Shaping a nanobody against RutF

The starting design is a 113-residue nanobody that sits with all three CDR loops against RutF, an NADH-FMN oxidoreductase from Streptomyces. Every structure and binding change here comes from a computational model, and none has been measured.

Target, possibly one domain of the protein: MAKAGPSMKQSAIPPDPTRMRQVCGLFTTGVTVVTSNGPTCWAGATVNSFTSVSLTPPRVLFCLRHDSSLLSAVRHSGSFAVSILSRGQGDIARHFAAPGRVDFTRVSCRPGTGGAPLVDGALGFLECAVTDEVSGGDHQIVMGAVTGLGTEDKLAPLAFYRGALTELAAES

Starting nanobody: DVQLVESGGGLVQPGGSLRLSCAASESIDSSARMAWYRQGPGEQRELVAVILAGGNTYYADSVKGRFTISRDNAKNMVYLLMSNLRPEDTAVYYCNRNVRGPWGQGTQVTVSS

A model of the two together, with the target as the first chain:
Amino acid sequence: MAKAGPSMKQSAIPPDPTRMRQVCGLFTTGVTVVTSNGPTCWAGATVNSFTSVSLTPPRVLFCLRHDSSLLSAVRHSGSFAVSILSRGQGDIARHFAAPGRVDFTRVSCRPGTGGAPLVDGALGFLECAVTDEVSGGDHQIVMGAVTGLGTEDKLAPLAFYRGALTELAAES
Amino acid sequence: DVQLVESGGGLVQPGGSLRLSCAASESIDSSARMAWYRQGPGEQRELVAVILAGGNTYYADSVKGRFTISRDNAKNMVYLLMSNLRPEDTAVYYCNRNVRGPWGQGTQVTVSS
């Protein structure tokens, strides 16, 4: 007797990584740029794995590849900032997703009170102190305590769906 | 807000060992990441070792296998056990939660034959 739920297809075990990316891509997210102070310069990366973990105490997480230059910066400084990107910031998202060292002279940023740069024009930001890291396989989970935050009113979010930058539908 | 005071440095021969201590003026939040940094003559301050809230540790490649960071939250202490010391380890050693705070005086380690 079949035990699979109706209308669902089951992948082979272990799942193909391409298939996993396709399925996970159905879960629409916002887009962030995570930044930190490296030993010689700022570092940053586009991240859509940002998650609010706890309100009391205030905790967030995000995930980075083990070879990320941002991870090295985070380990060096013990701090990071999260800029939640707005609809018009697709070019910034692509800039911080590109391979290699990020050129901060091409992006309008301001230093946060924690020293990590905040991206101008973002919907909001969080400034964080690192608390922990957990290995998640090919990525490292970074956890932080929120030490500062803020928002910008009247901006719509940048979204990520099926591996592509997109926007939320306009209100009707 | 928390003052961190480093101690335990000194003059040691190559191959020797030292244990550095970092005393906090008040209870360290058990979720706080702690680290040791060092600054050699004419050099920039560099990260040496990190201990995370869950107990995982990370080390600079130059000290991996020779140095051990540990913490005792009940005593408000962080330690750096340094073994098989080399002249290149000569520096002022600092502990801190992150790079943003005011830095203490540090503790001098000198490795010389």

Numbering runs sequentially along each chain, with no antibody scheme. The binder's CDR1 and CDR3 meet the end of a target helix, Val74 to Ser77, while CDR2 lies along a target strand, Val130 to Glu133. This design is the current lead until a mutant beats it.

The first mutant carries R33L. The binder's Arg33, in CDR1, hydrogen bonds to the backbone of target Arg75 and His76 and rests against Gly78 and Val130. For binding, the replacement is predicted to be very harmful. The model finds no convincing placement for the nanobody, perhaps because leucine's side chain cannot donate hydrogen bonds.

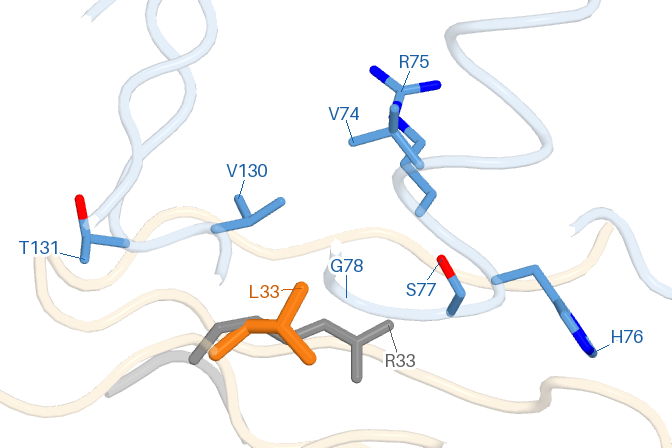
R33L near target Arg75, His76 and Val130, with the old side chain gray, the new one orange and the target blue. In every panel, a dashed line is a polar contact in that particular model; some don't hold up in repeat predictions, and the text doesn't count them.

R33Q puts a neutral amide in place of the same helix-contacting arginine. If it is introduced, binding is expected to weaken sharply. Again no reliable pose emerges. Glutamine can donate hydrogen bonds, so arginine's reach or charge probably matters too.

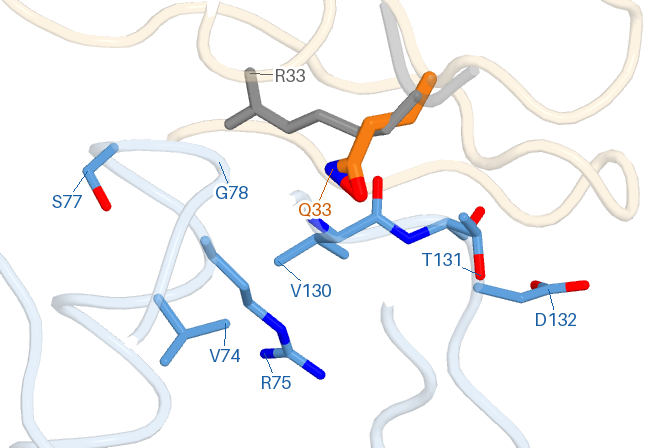
R33Q laid onto the earlier pose, near target Arg75 and Val130.

A53K and G54V change two CDR2 residues. Ala53 makes a backbone-to-backbone hydrogen bond with target Thr131 and touches Asp132, which also bonds to the backbone of Gly54. Against the current lead, the pair is predicted to make a poorer binder. The pose shifts: Lys53 only grazes target Thr113, Val54 finds no steady partner, and Arg33 loses its His76 bond. This turn may have little room for larger side chains.

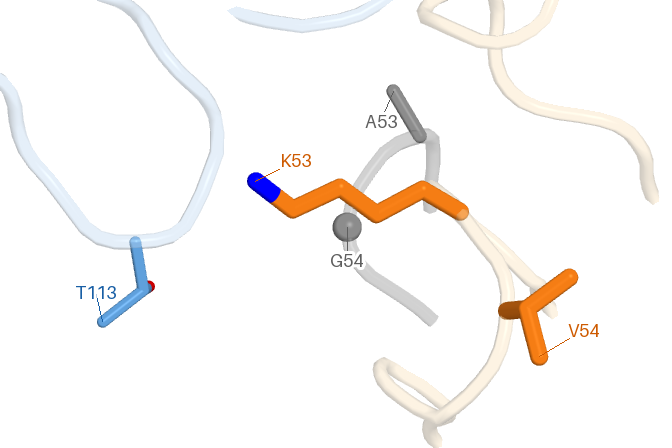
A53K and G54V near target Thr113, with the old binder laid onto the new pose.

Next come Y58E and R100K. Tyr58, in CDR2, lies against target Arg75 and Glu133 and hydrogen bonds to Glu133 and Gln140, while Arg100, in CDR3, rests on target Gly114. Due to these replacements, the modelled interaction is badly undermined. Lys100 keeps its contact, but Glu58 hardly reaches Arg75, and the Arg33 bond to His76 goes. Losing the tyrosine's contacts is a plausible cause, though this mutant cannot separate the two changes.

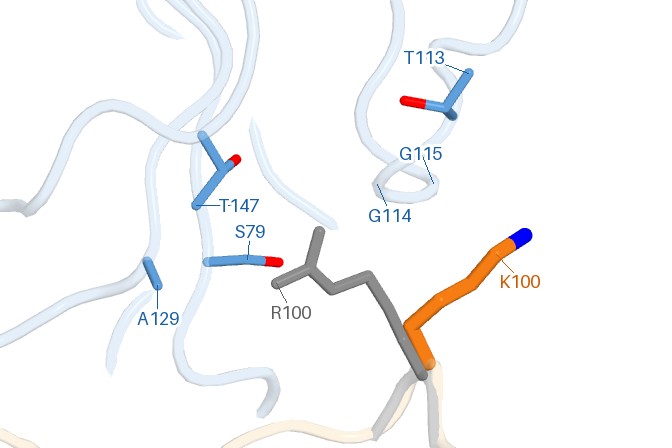
R100K near target Thr113, Gly114 and Gly115.

N98S and G101S both fall in CDR3, where Asn98 touches target Gly78 and Gly101 has no steady contact. For binding, the pair is predicted to be beneficial, and both are carried forward. Ser98 only brushes target Ser77 and Ser101 stays unengaged, so the contacts do not explain the gain.

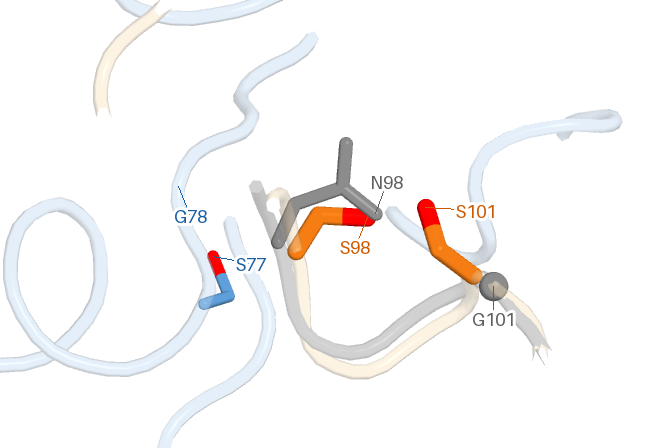
N98S and G101S near target Ser77 and Gly78.

V99T alters the CDR3 residue that sits against target His76 and Ser77 and pairs backbones with Ser77. If it is introduced, binding is expected to improve, so it joins the current lead. The contacts stay the same. Threonine keeps valine's branched shape, and its hydroxyl may better suit these polar neighbors.

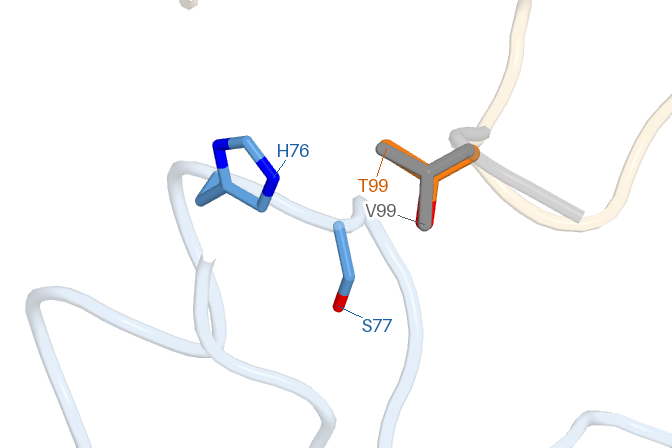
V99T beside target His76 and Ser77.

R33N puts a short amide where the binder's arginine bridges the target's helix end and Val130. Against the current lead, it is predicted to make a far poorer binder. No trustworthy pose appears, consistent with asparagine lacking the length and charge for the job.

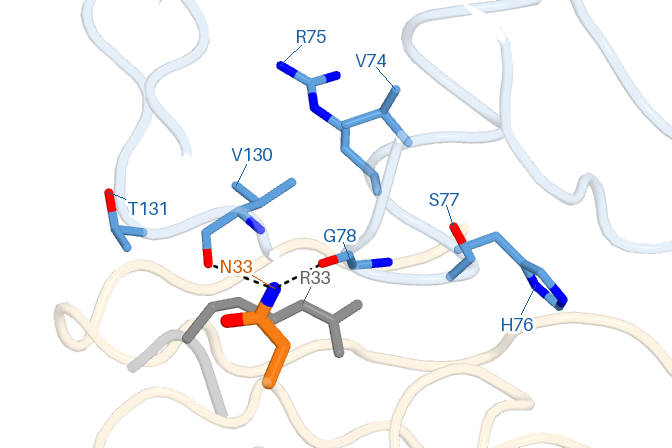
R33N near target Arg75, His76 and Val130.

R33I replaces that bridging arginine alongside L52V, which shortens a CDR2 leucine lying on target Asp132 and Glu133. Due to the pair, the computed interaction is severely undermined. The model cannot settle on a placement. Losing Arg33 could account for this alone, so we learn little about Val52.

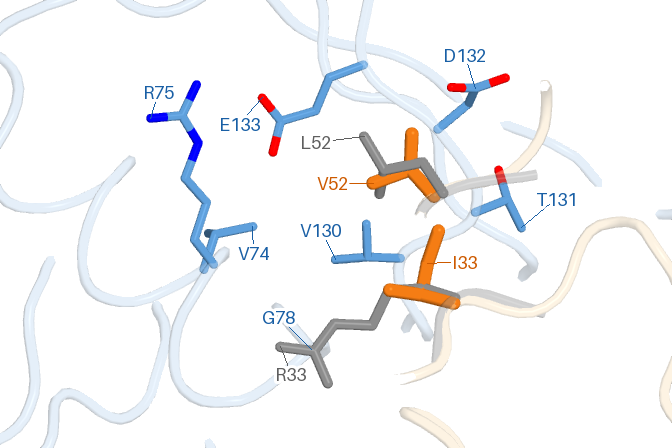
R33I and L52V laid onto the earlier pose, near target Arg75, Val130 and Glu133.

S31Q lengthens a CDR1 serine that hydrogen bonds to target Arg59, while R33A trims the helix-contacting arginine to a methyl group. For binding, the combination is predicted to be very harmful. The pose is uncertain, as with the earlier Arg33 replacements, leaving the effect of Gln31 unknown.

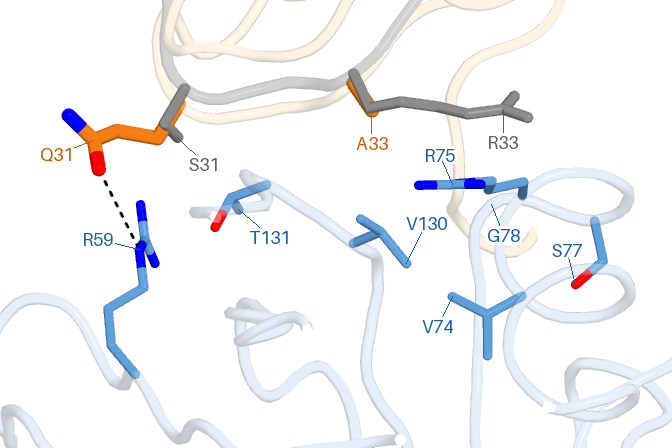
S31Q and R33A near target Arg59, Arg75 and Val130.

Y58E now appears alone, replacing the tyrosine that touches target Arg75, Glu133 and Gln140. If it is introduced, binding is expected to weaken. Glu58 forms a salt bridge with Arg75 but also sits close to the negative Glu133, and Arg33 loses its His76 bond. Repulsion and the missing ring probably outweigh the new attraction.

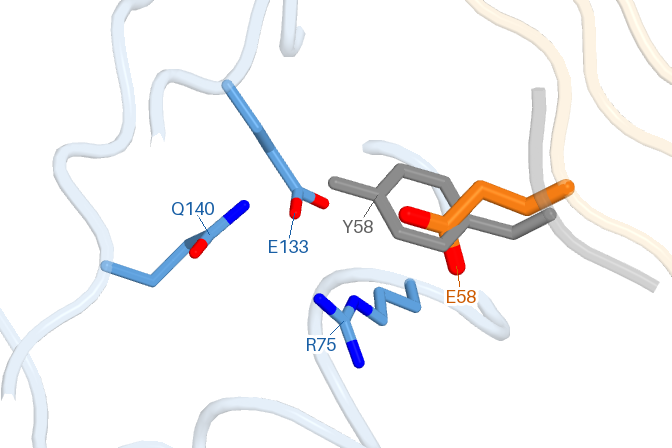
Y58E among target Arg75, Glu133 and Gln140.

L52F swaps the leucine on target Asp132 and Glu133 for an aromatic ring. Against the current lead, it is predicted to make a better binder, and it is kept. Phe52 covers the strand from Val130 to Glu133, and the binder's framework Tyr37 now presses against target His76. That broader packing seems to outweigh losing Tyr58's contacts with Glu133 and Arg33's bond to His76.

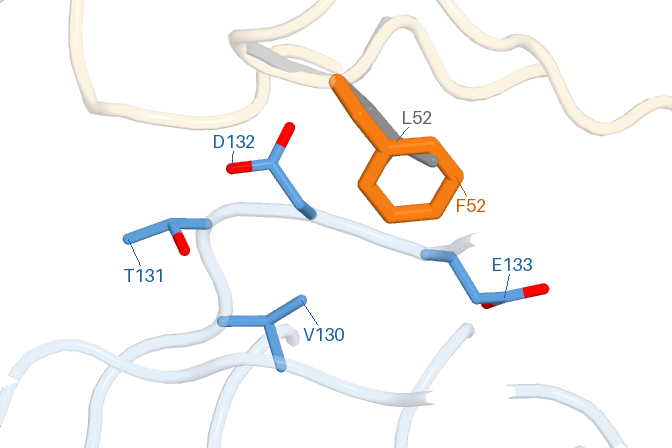
L52F along target Val130, Thr131, Asp132 and Glu133.

Y58W and R100E follow. In the current lead, Tyr58 lies on target Arg75, and Arg100 touches Gly114 and hydrogen bonds to the backbone of Thr113 and Gly114. With both replacements, the modelled interaction is essentially undisturbed, and neither is adopted. Trp58 still rests on Arg75, while Glu100 bonds to target Asn37 and lies against Gly114 and Gly115. Ser98 gains a bond to the Ser77 backbone as Arg33 leaves Gly78, so gains and losses may cancel.

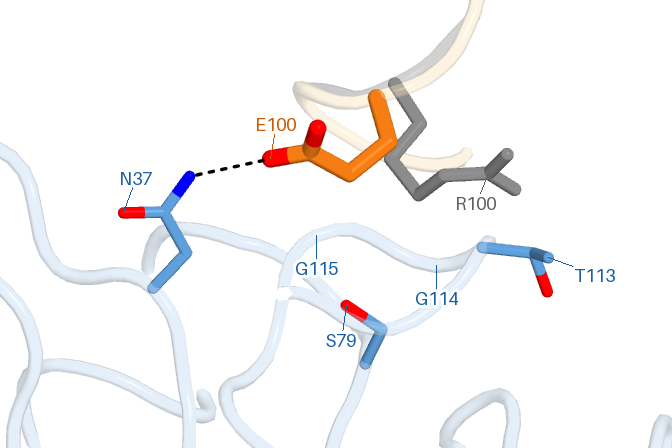
R100E near target Asn37, Gly114 and Gly115.

F52R trades the ring covering target Val130 to Glu133 for a positive charge. For binding, it is predicted to be very harmful. Arg52 forms a salt bridge with Glu133, but it gives up Val130 and Thr131 and approaches the positive Arg75. As at position 58, a charge that suits one of these target residues probably repels the other.

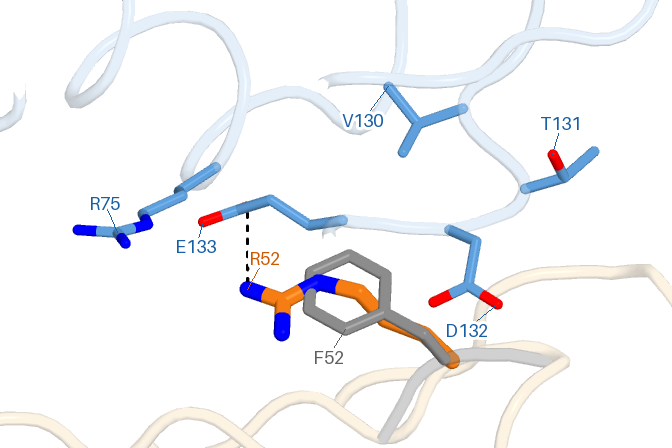
F52R near target Arg75 and the strand from Val130 to Glu133.

S31R replaces the serine bonded to target Arg59, and R100K the arginine bonded to the backbone of target Thr113 and Gly114. If both are introduced, binding is expected to stay about the same, so the current lead stands. Arg31 sits near the like-charged Arg59, and Lys100 touches Gly114 without the hydrogen bonds. Those lost bonds appear to be dispensable.

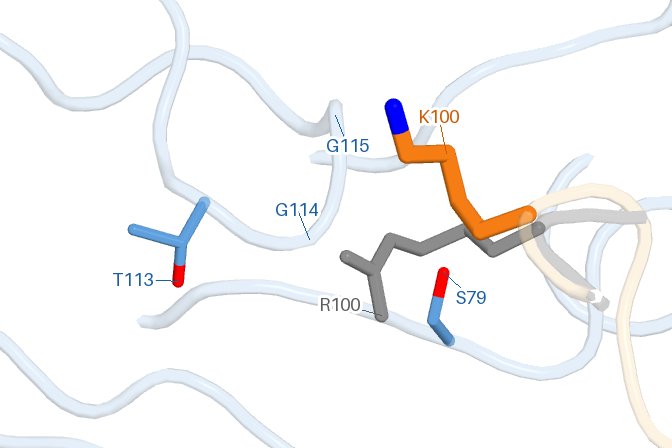
R100K beside target Thr113 and Gly114.

V50D and S98T change two lightly engaged residues: Val50 in CDR2 grazes target Arg75, and Ser98 skims Ser77 and Gly78. Against the current lead, they are predicted to make a poorer binder. Both contacts remain faint, and Arg33 even regains its His76 bond and pairs backbones with target Val130. The contacts leave this loss unexplained.

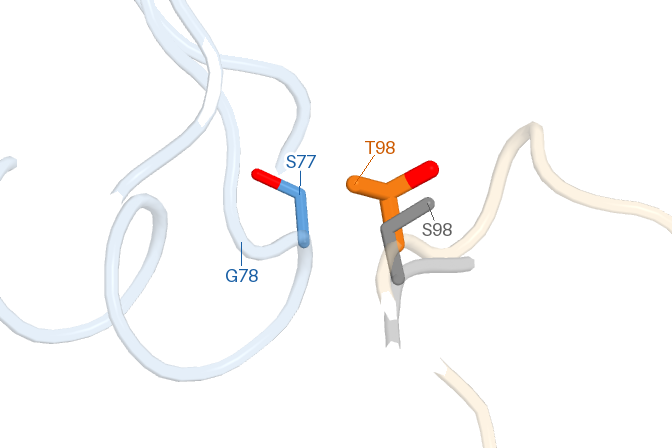
S98T near target Ser77 and Gly78.

R33T replaces the arginine holding the target's Arg75 backbone, Gly78 and Val130, while Y58F removes the hydroxyl from the ring lying on Arg75. Due to the pair, the computed interaction is heavily undermined. Phe58 keeps its contact, but Thr33 bonds only to the Val130 backbone. Although the binder's Asn56 gains a bond to target Asp132, Gly54 and Thr99 lose their backbone bonds and Arg100 its packing on Gly114. Given the other Arg33 mutants, R33T is the likelier cause.

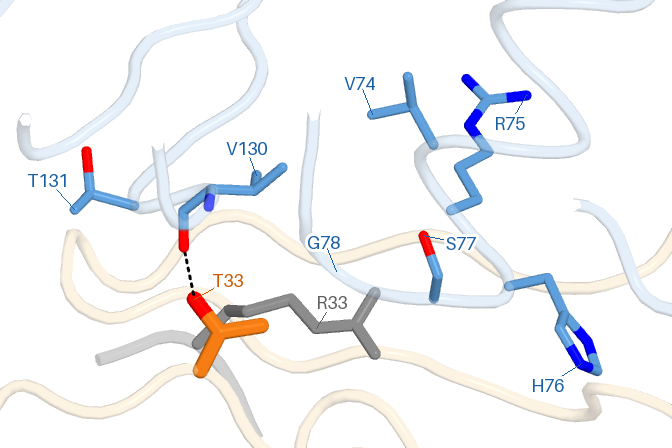
R33T near target Arg75, Gly78 and Val130.

The best design overall combines L52F, N98S, V99T and G101S. It is predicted to bind far better than the start, with a confidently modelled interface.

Final nanobody: DVQLVESGGGLVQPGGSLRLSCAASESIDSSARMAWYRQGPGEQRELVAVIFAGGNTYYADSVKGRFTISRDNAKNMVYLLMSNLRPEDTAVYYCNRSTRSPWGQGTQVTVSS

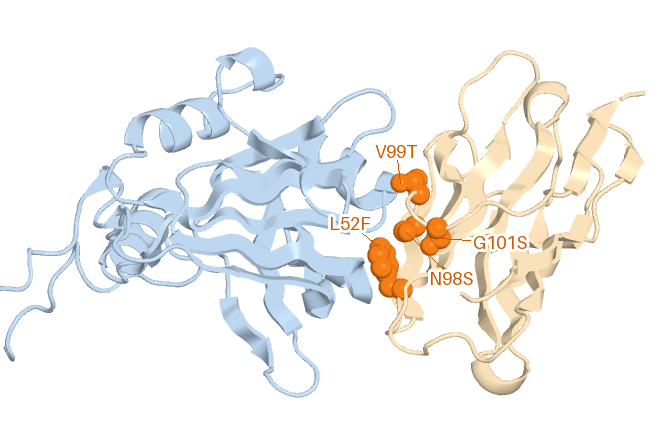
The final complex, with the target pale blue, the binder pale orange and the changed side chains as orange spheres.

Above all, the predictions favor arginine at binder position 33, reaching the backbone at the target's helix end; every mutant without it fares far worse. Along the target strand, they favor phenylalanine at 52 and the small Ala53 and Gly54, whose backbones bond to Thr131 and Asp132. At the helix, they favor an aromatic ring at 58 against Arg75 and threonine at 99 against His76 and Ser77, with Tyr37 also holding His76. Serines at 98 and 101 are supported only as a pair, while positions 31 and 100 look more forgiving. The predictions argue against enlarging 53 and 54 together, and against placing a charge at 52 or 58, where the target's oppositely charged Arg75 and Glu133 both lie close.